# Editing a nanobody against a winged helix-turn-helix protein

The target is a winged helix-turn-helix domain-containing protein from *Bacillus pseudomycoides*.

Target sequence: RGNQATIQEKEPVSETIECLDLKIDPTKRRVFVCGHEIELTVKEFEVLYIMAKHPKQVFSRSQLLEQIWNFEYEGCTNAVTVVMSRLREKLEKHTT

Starting nanobody, numbered sequentially along the chain: QVQLQESGGGLVQAGGSLRLSCAASGNIILIPLMGWYRQAPGKERELVASIWNDGSTNYADSVKGRFTISRDNAKNTVYLQMNSLKPEDTAVYYCAAGDLLKGFVGPDDPSFYAYWGQGTQVTVSS

All structures and effects reported here come from computational prediction, not measurement.

## 1. F104V

Were the binder to take on F104V, the predicted result would be a loss of binding relative to the starting design, which serves as the baseline. In the binder's CDR3 loop, Phe104 lies against target Phe59, Ser60, Arg61 and Leu64. With valine there, the binder cannot be placed reliably. Valine is hydrophobic too, but is probably too short to cover this patch.

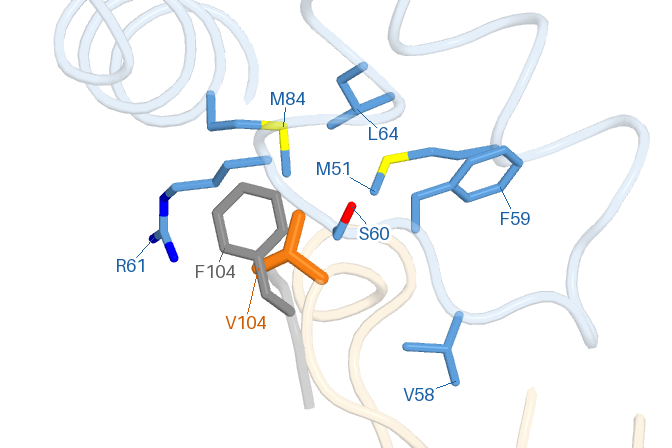
F104V near target Phe59, Ser60, Arg61 and Leu64, with the old side chain gray, the new one orange and target residues blue. These views use one predicted model apiece and draw its polar contacts as dashes; a bond that most other predictions lack is treated as absent in the text.

## 2. G103I

The predicted affinity with G103I roughly equals that of the baseline. Gly103 in CDR3 only grazes target Met51 and Phe59, whereas isoleucine rests against Met51 and Leu64. Binder Phe104 gains a backbone hydrogen bond with target Phe59, but binder Leu100 loses its contact with Met51. There appears to be room for a side chain here, though gains and losses may cancel. The edit is not kept.

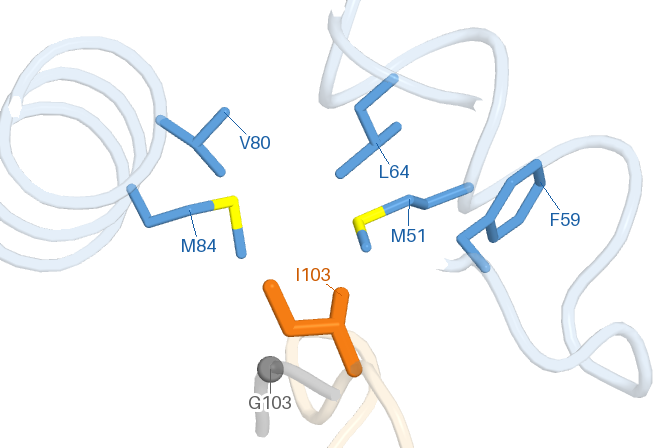
G103I beside target Met51, Phe59 and Leu64.

## 3. G26K/V105P

Once G26K/V105P is made, the modelled interaction with the target is undermined. In the baseline, Gly26 in CDR1 has no lasting target contact, and Val105 in CDR3 just brushes target Val58. The mutant has no dependable bound structure. Removing a glycine or adding a proline could alter the shape of a loop, but the two effects cannot be separated here.

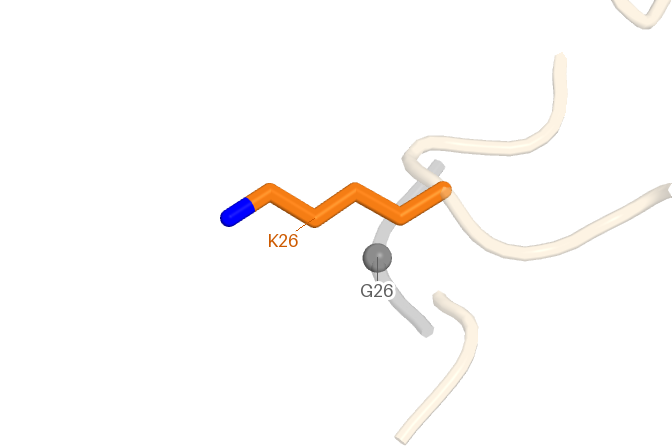
G26K, with the mutant laid onto the baseline pose and no target residue close enough to draw.

## 4. L100I/F104P

Were the binder to carry L100I/F104P, binding would be expected to weaken. Both edits alter CDR3 contact residues: Leu100 sits against target Met51, Ala52 and Pro55, and Phe104 covers the patch around target Phe59. No convincing complex emerges. Losing the aromatic ring is a plausible cause, given F104V, but the branching of isoleucine close to the backbone may also matter.

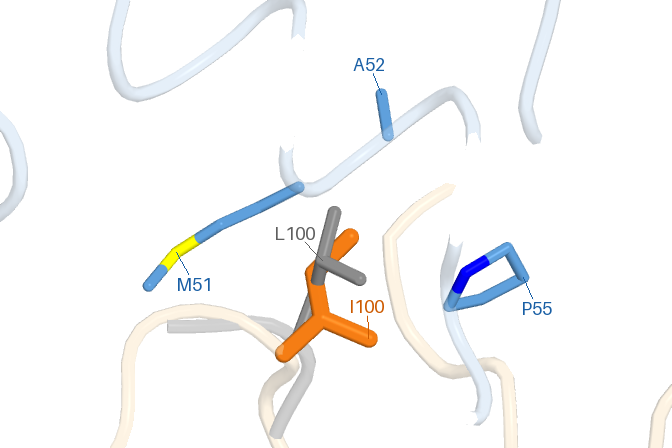
L100I near target Met51, Ala52 and Pro55, with the mutant laid onto the baseline pose.

## 5. L101N

The computed affinity with L101N trails that of the baseline. Leu101 in CDR3 leans on a target helix at Leu87 and Arg88, and with asparagine the binding mode becomes uncertain. The two side chains are similar in size, which suggests that this spot needs a nonpolar surface. An amide is costly to bury without hydrogen-bond partners.

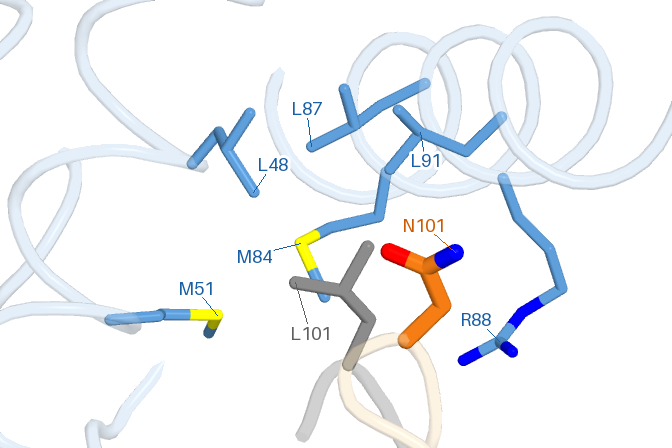
L101N near target Met84, Leu87 and Arg88, with the mutant overlaid on the baseline pose.

## 6. G106P

Once G106P is made, the predicted interaction weakens. Gly106 in CDR3 makes only glancing contact with target Val58, yet the proline mutant cannot be positioned with confidence. So little direct contact is at stake that the contacts do not explain the loss.

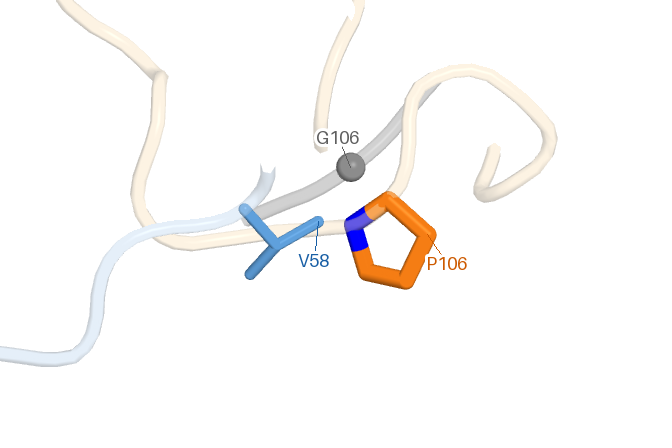
G106P beside target Val58.

## 7. G106P/S111E

Were the binder to take on G106P/S111E, predicted binding would be essentially unchanged. In CDR3, Pro106 now rests on target Val58, and Phe104 also reaches target Met84. Neither serine nor glutamate at binder position 111 holds a target contact. Comparison with mutant 6 suggests that S111E offsets the cost of the proline, by a route the contacts do not reveal. Neither edit is carried forward.

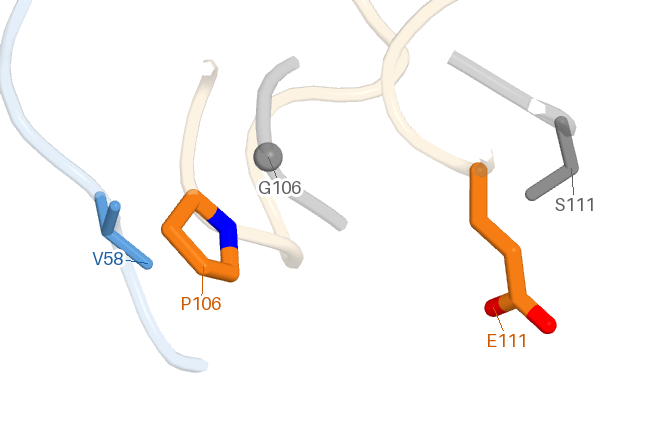
G106P/S111E, shown with target Val58.

## 8. I28D/I29S

The affinity predicted for I28D/I29S falls below that of the baseline. In CDR1, Ile28 skims target Leu20, while Ile29 nestles against target Leu22, Val33 and Thr95. The mutant yields no trustworthy placement. Small polar or charged side chains probably suit this largely hydrophobic patch poorly, although neither edit can be blamed alone.

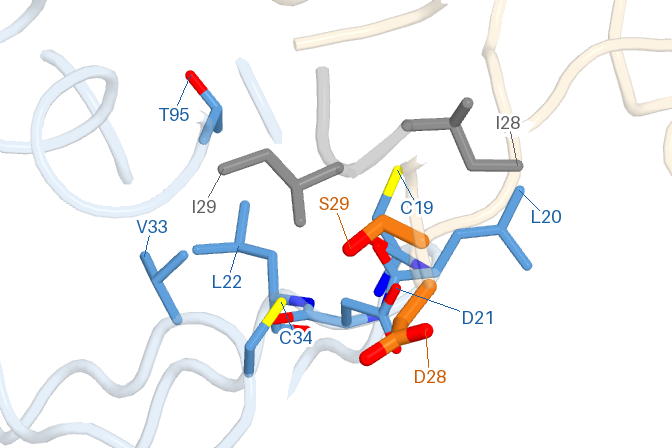
I28D/I29S near target Leu20, Leu22, Val33 and Thr95, with the mutant laid onto the baseline pose.

## 9. V105A

Once V105A is made, the computed interaction is undermined. Binder Val105 has only marginal contact with target Val58, but trimming it to alanine leaves the complex poorly defined. The target contacts do not account for this. Valine may help shape CDR3 next to Phe104, an inference that also fits mutant 3.

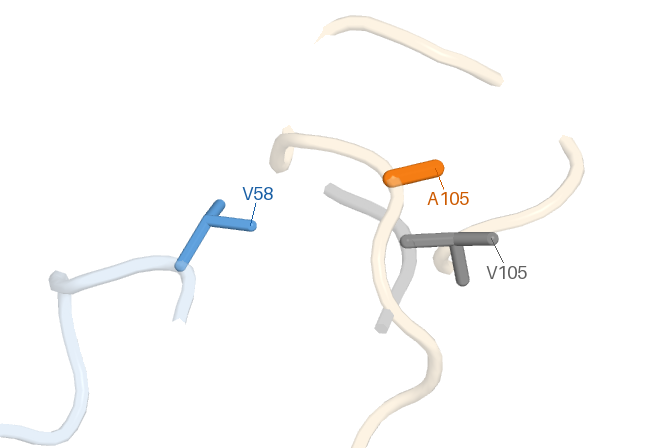
V105A beside target Val58.

## 10. F104H

Were the binder to adopt F104H, the expected result would be weaker binding. Histidine keeps a flat ring where binder Phe104 meets target Phe59 and Leu64, yet no reliable bound arrangement is found. Its ring is smaller and more polar, so aromatic character alone seems insufficient.

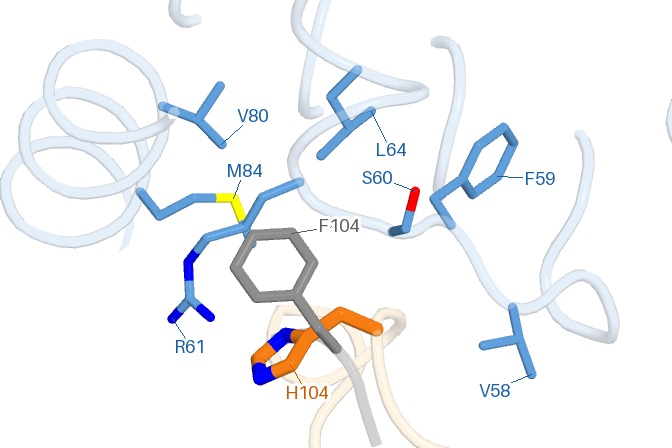
F104H among target Phe59, Ser60, Arg61, Leu64 and Met84.

## 11. I29L

The modelled affinity with I29L about matches that of the baseline. Leucine at this CDR1 position keeps the contacts with target Val33 and Thr95 and trades Leu22 for Leu91. The patch appears to accept either shape of aliphatic side chain. The binder retains Ile29.

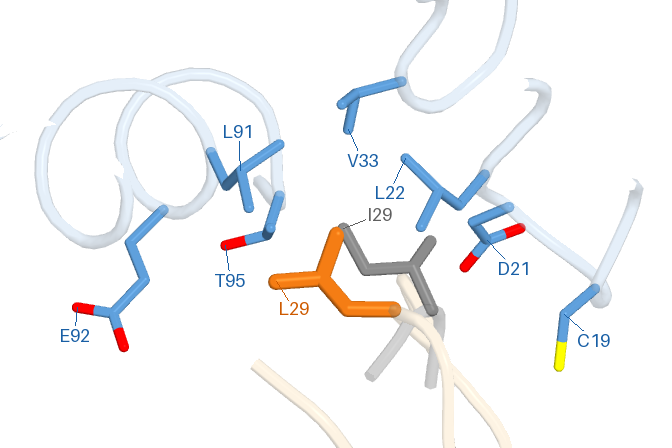
I29L among target Leu22, Val33, Leu91 and Thr95.

## 12. K102D

Once K102D is made, the predicted interaction stays much as in the baseline. Lys102 in CDR3 hardly meets target Arg88, whereas aspartate forms a salt bridge with it. Binder Phe104 also picks up target Met51 and Met84. The new charge pair may add little because binder Asp99 already pairs with Arg88 in the baseline, and because water competes for charged groups. The edit is set aside.

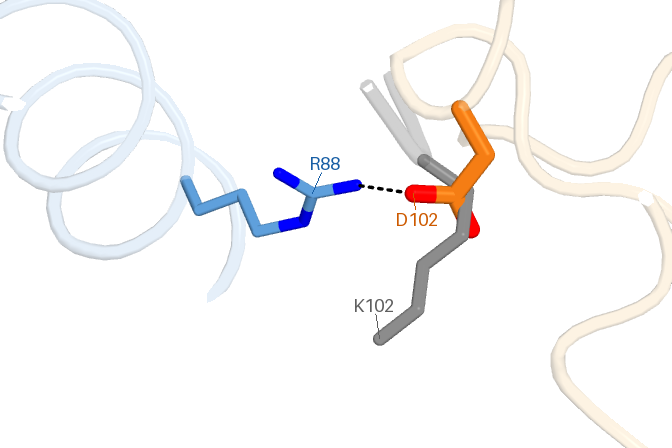
K102D beside target Arg88.

## 13. F104R

Were the binder to take on F104R, a loss of binding would be predicted. The packing of binder Phe104 gives way to an uncertain complex. Arginine is long, but it brings a positive charge to a largely hydrophobic patch bordered by target Arg61. Together with the valine, proline and histidine mutants, this points to a need for both bulk and nonpolar character.

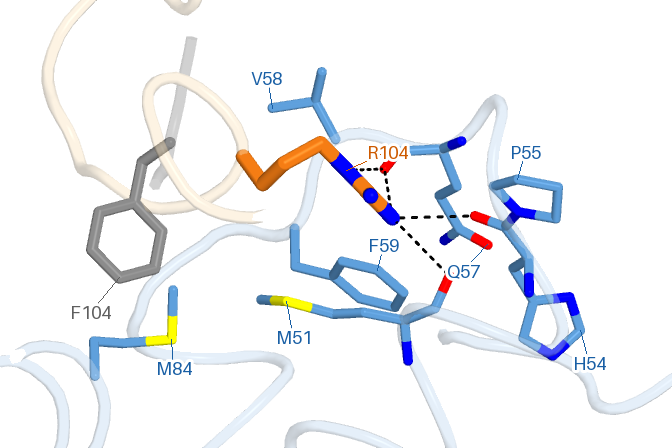
F104R near target Met51, Val58, Phe59 and Met84.

## 14. G103Q

The predicted affinity conferred by G103Q exceeds that of the baseline. Where the binder's glycine scarcely reached the target, glutamine hydrogen-bonds to the backbone of target Met51, His54 and Gln57 and fits against Met51, Pro55 and Phe59. Its own backbone bonds with that of Phe59, and binder Phe104 gains contact with Met51.

Isoleucine added bulk here without benefit, so the likely advantage is an amide that reaches the target's backbone on a slim, flexible stem. This mutant becomes the baseline.

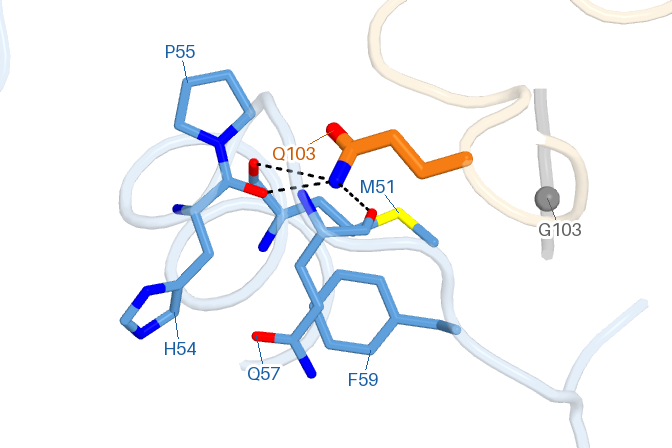
G103Q with target Met51, His54, Pro55, Gln57 and Phe59, the old binder being laid onto the new pose.

## 15. P32I

Once P32I is made, the modelled interaction is strengthened. Pro32 in CDR1 only brushes target Pro55, while isoleucine settles against its ring. This probably extends the nonpolar cover over a target residue that binder Trp52 and Gln103 also meet, although removing a proline could relax CDR1 as well. The baseline now carries P32I/G103Q.

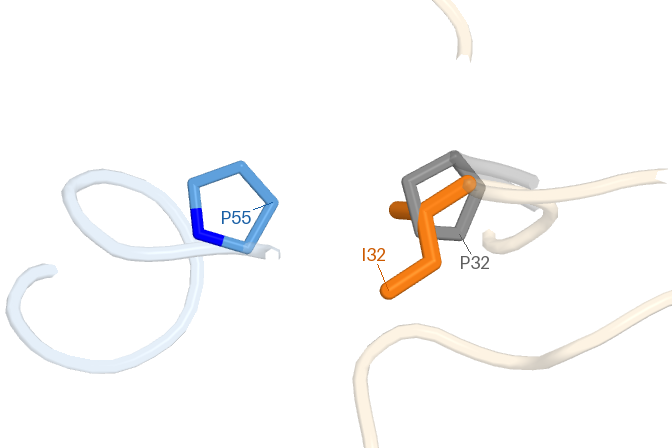
P32I beside target Pro55.

## 16. W52Y

Were the binder to take on W52Y, predicted binding would hardly change. Trp52 in CDR2 lies across target Pro55 and Lys56, and tyrosine keeps only the Lys56 contact. Binder Gln103 also loses its hydrogen bonds to the backbone of target His54 and Gln57. The smaller ring seems adequate despite these losses, but it offers no gain, and Trp52 stays.

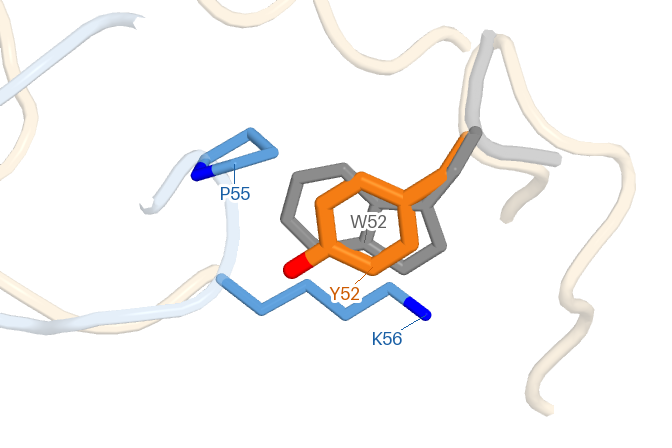
W52Y beside target Pro55 and Lys56.

## 17. W52S

The computed affinity with W52S trails that of the baseline. Serine gives up the packing against target Pro55 and only grazes Lys56, and binder Gln103 again loses its bonds to target His54 and Gln57. The tyrosine mutant loses those bonds too without a clear penalty, so the likelier cause is the absence of a ring against Lys56. The binder keeps Trp52.

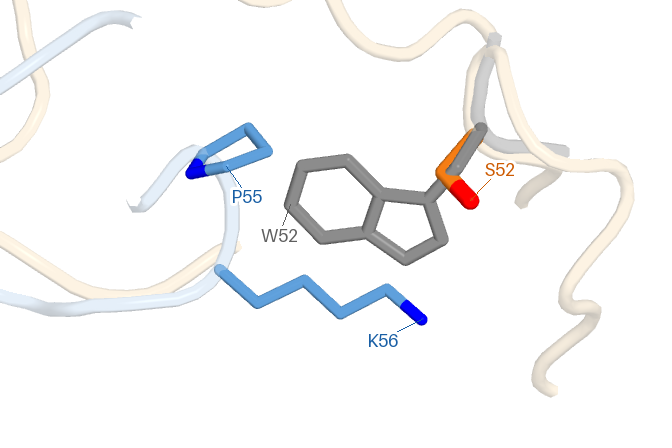
W52S beside target Pro55 and Lys56.

## 18. A114E/Y115W

Once A114E/Y115W is made, the predicted interaction grows stronger. Both positions lie at the end of CDR3. Position 114 has no persistent target contact before or after. Binder Tyr115 lightly touches target Arg88 and Glu92, and tryptophan keeps only a slight contact with Arg88. These contacts do not explain the gain, and neither edit can be credited alone. Both join the baseline.

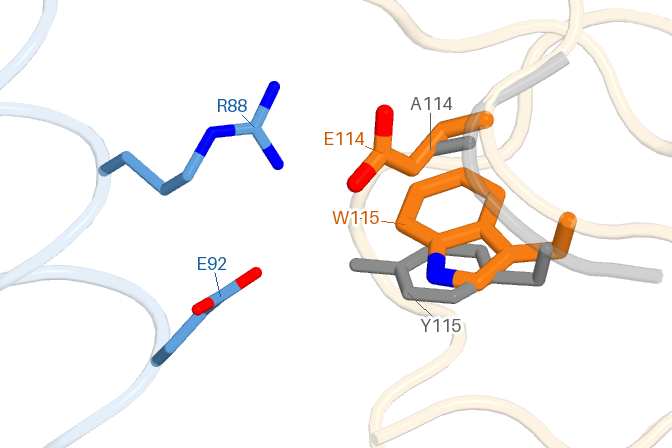
A114E/Y115W near target Arg88 and Glu92.

## 19. Q103G

Were the binder to revert through Q103G, the predicted result would be a loss of binding. Glycine keeps the backbone hydrogen bond with target Phe59, but loses the bonds to Met51, His54 and Gln57 and the packing against Met51, Pro55 and Phe59. This supports the glutamine side chain as the source of the gain in mutant 14. Gln103 stays.

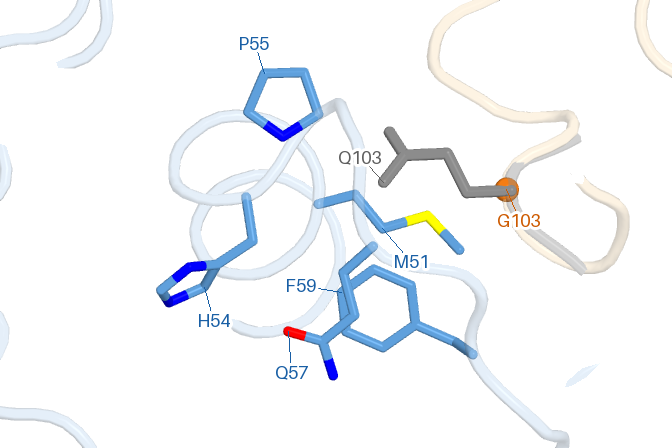
Q103G with target Met51, His54, Pro55, Gln57 and Phe59.

## The final design and what the target favors

The best design is mutant 18, which carries P32I/G103Q/A114E/Y115W. It is predicted to bind far better than the starting design, and its interface is modelled with confidence.

Final sequence: QVQLQESGGGLVQAGGSLRLSCAASGNIILIILMGWYRQAPGKERELVASIWNDGSTNYADSVKGRFTISRDNAKNTVYLQMNSLKPEDTAVYYCAAGDLLKQFVGPDDPSFYEWWGQGTQVTVSS

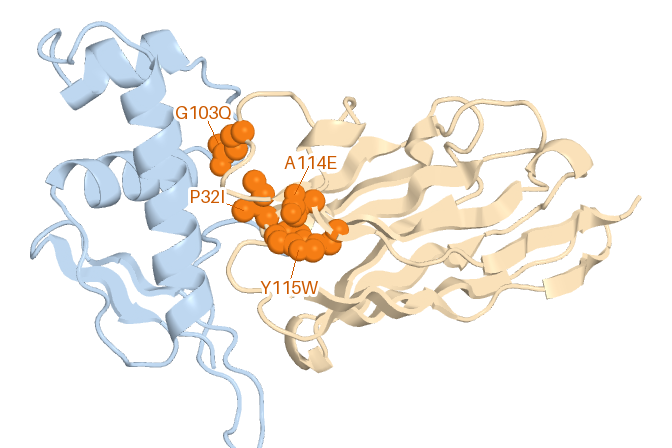
The final complex, with the target pale blue, the binder pale orange and the side chains of P32I/G103Q/A114E/Y115W as orange spheres.

The predictions favor a CDR3 that combines hydrophobic packing with a well-placed amide. Binder Phe104 supplies a large nonpolar ring against target Met51, Phe59, Leu64 and Met84, and every replacement tried fares worse. Binder Leu101 covers target Met84, Leu87 and Arg88, while binder Leu100 meets Met51 and Ala52. At position 103, glutamine is favored over glycine or isoleucine, apparently because it both packs and bonds to the target's backbone.

Around this core, the models favor a binder with isoleucine or leucine at 29 near target Val33, isoleucine at 32 against target Pro55, and tryptophan or tyrosine at 52 against target Lys56. Binder Asp54 and Ser56 make polar contacts with Lys56, Asp99 with target Arg88, and Asn27 with target Thr95, though no edit tests them. Glu114 and Trp115 are favored as a pair, for reasons that remain unclear.

The predictions argue against small or polar replacements at binder position 104, asparagine at 101, serine at 52, and making 28 and 29 polar together. They also favor keeping Val105 and avoiding proline at 106 as a lone edit, even though both positions have little contact with the target.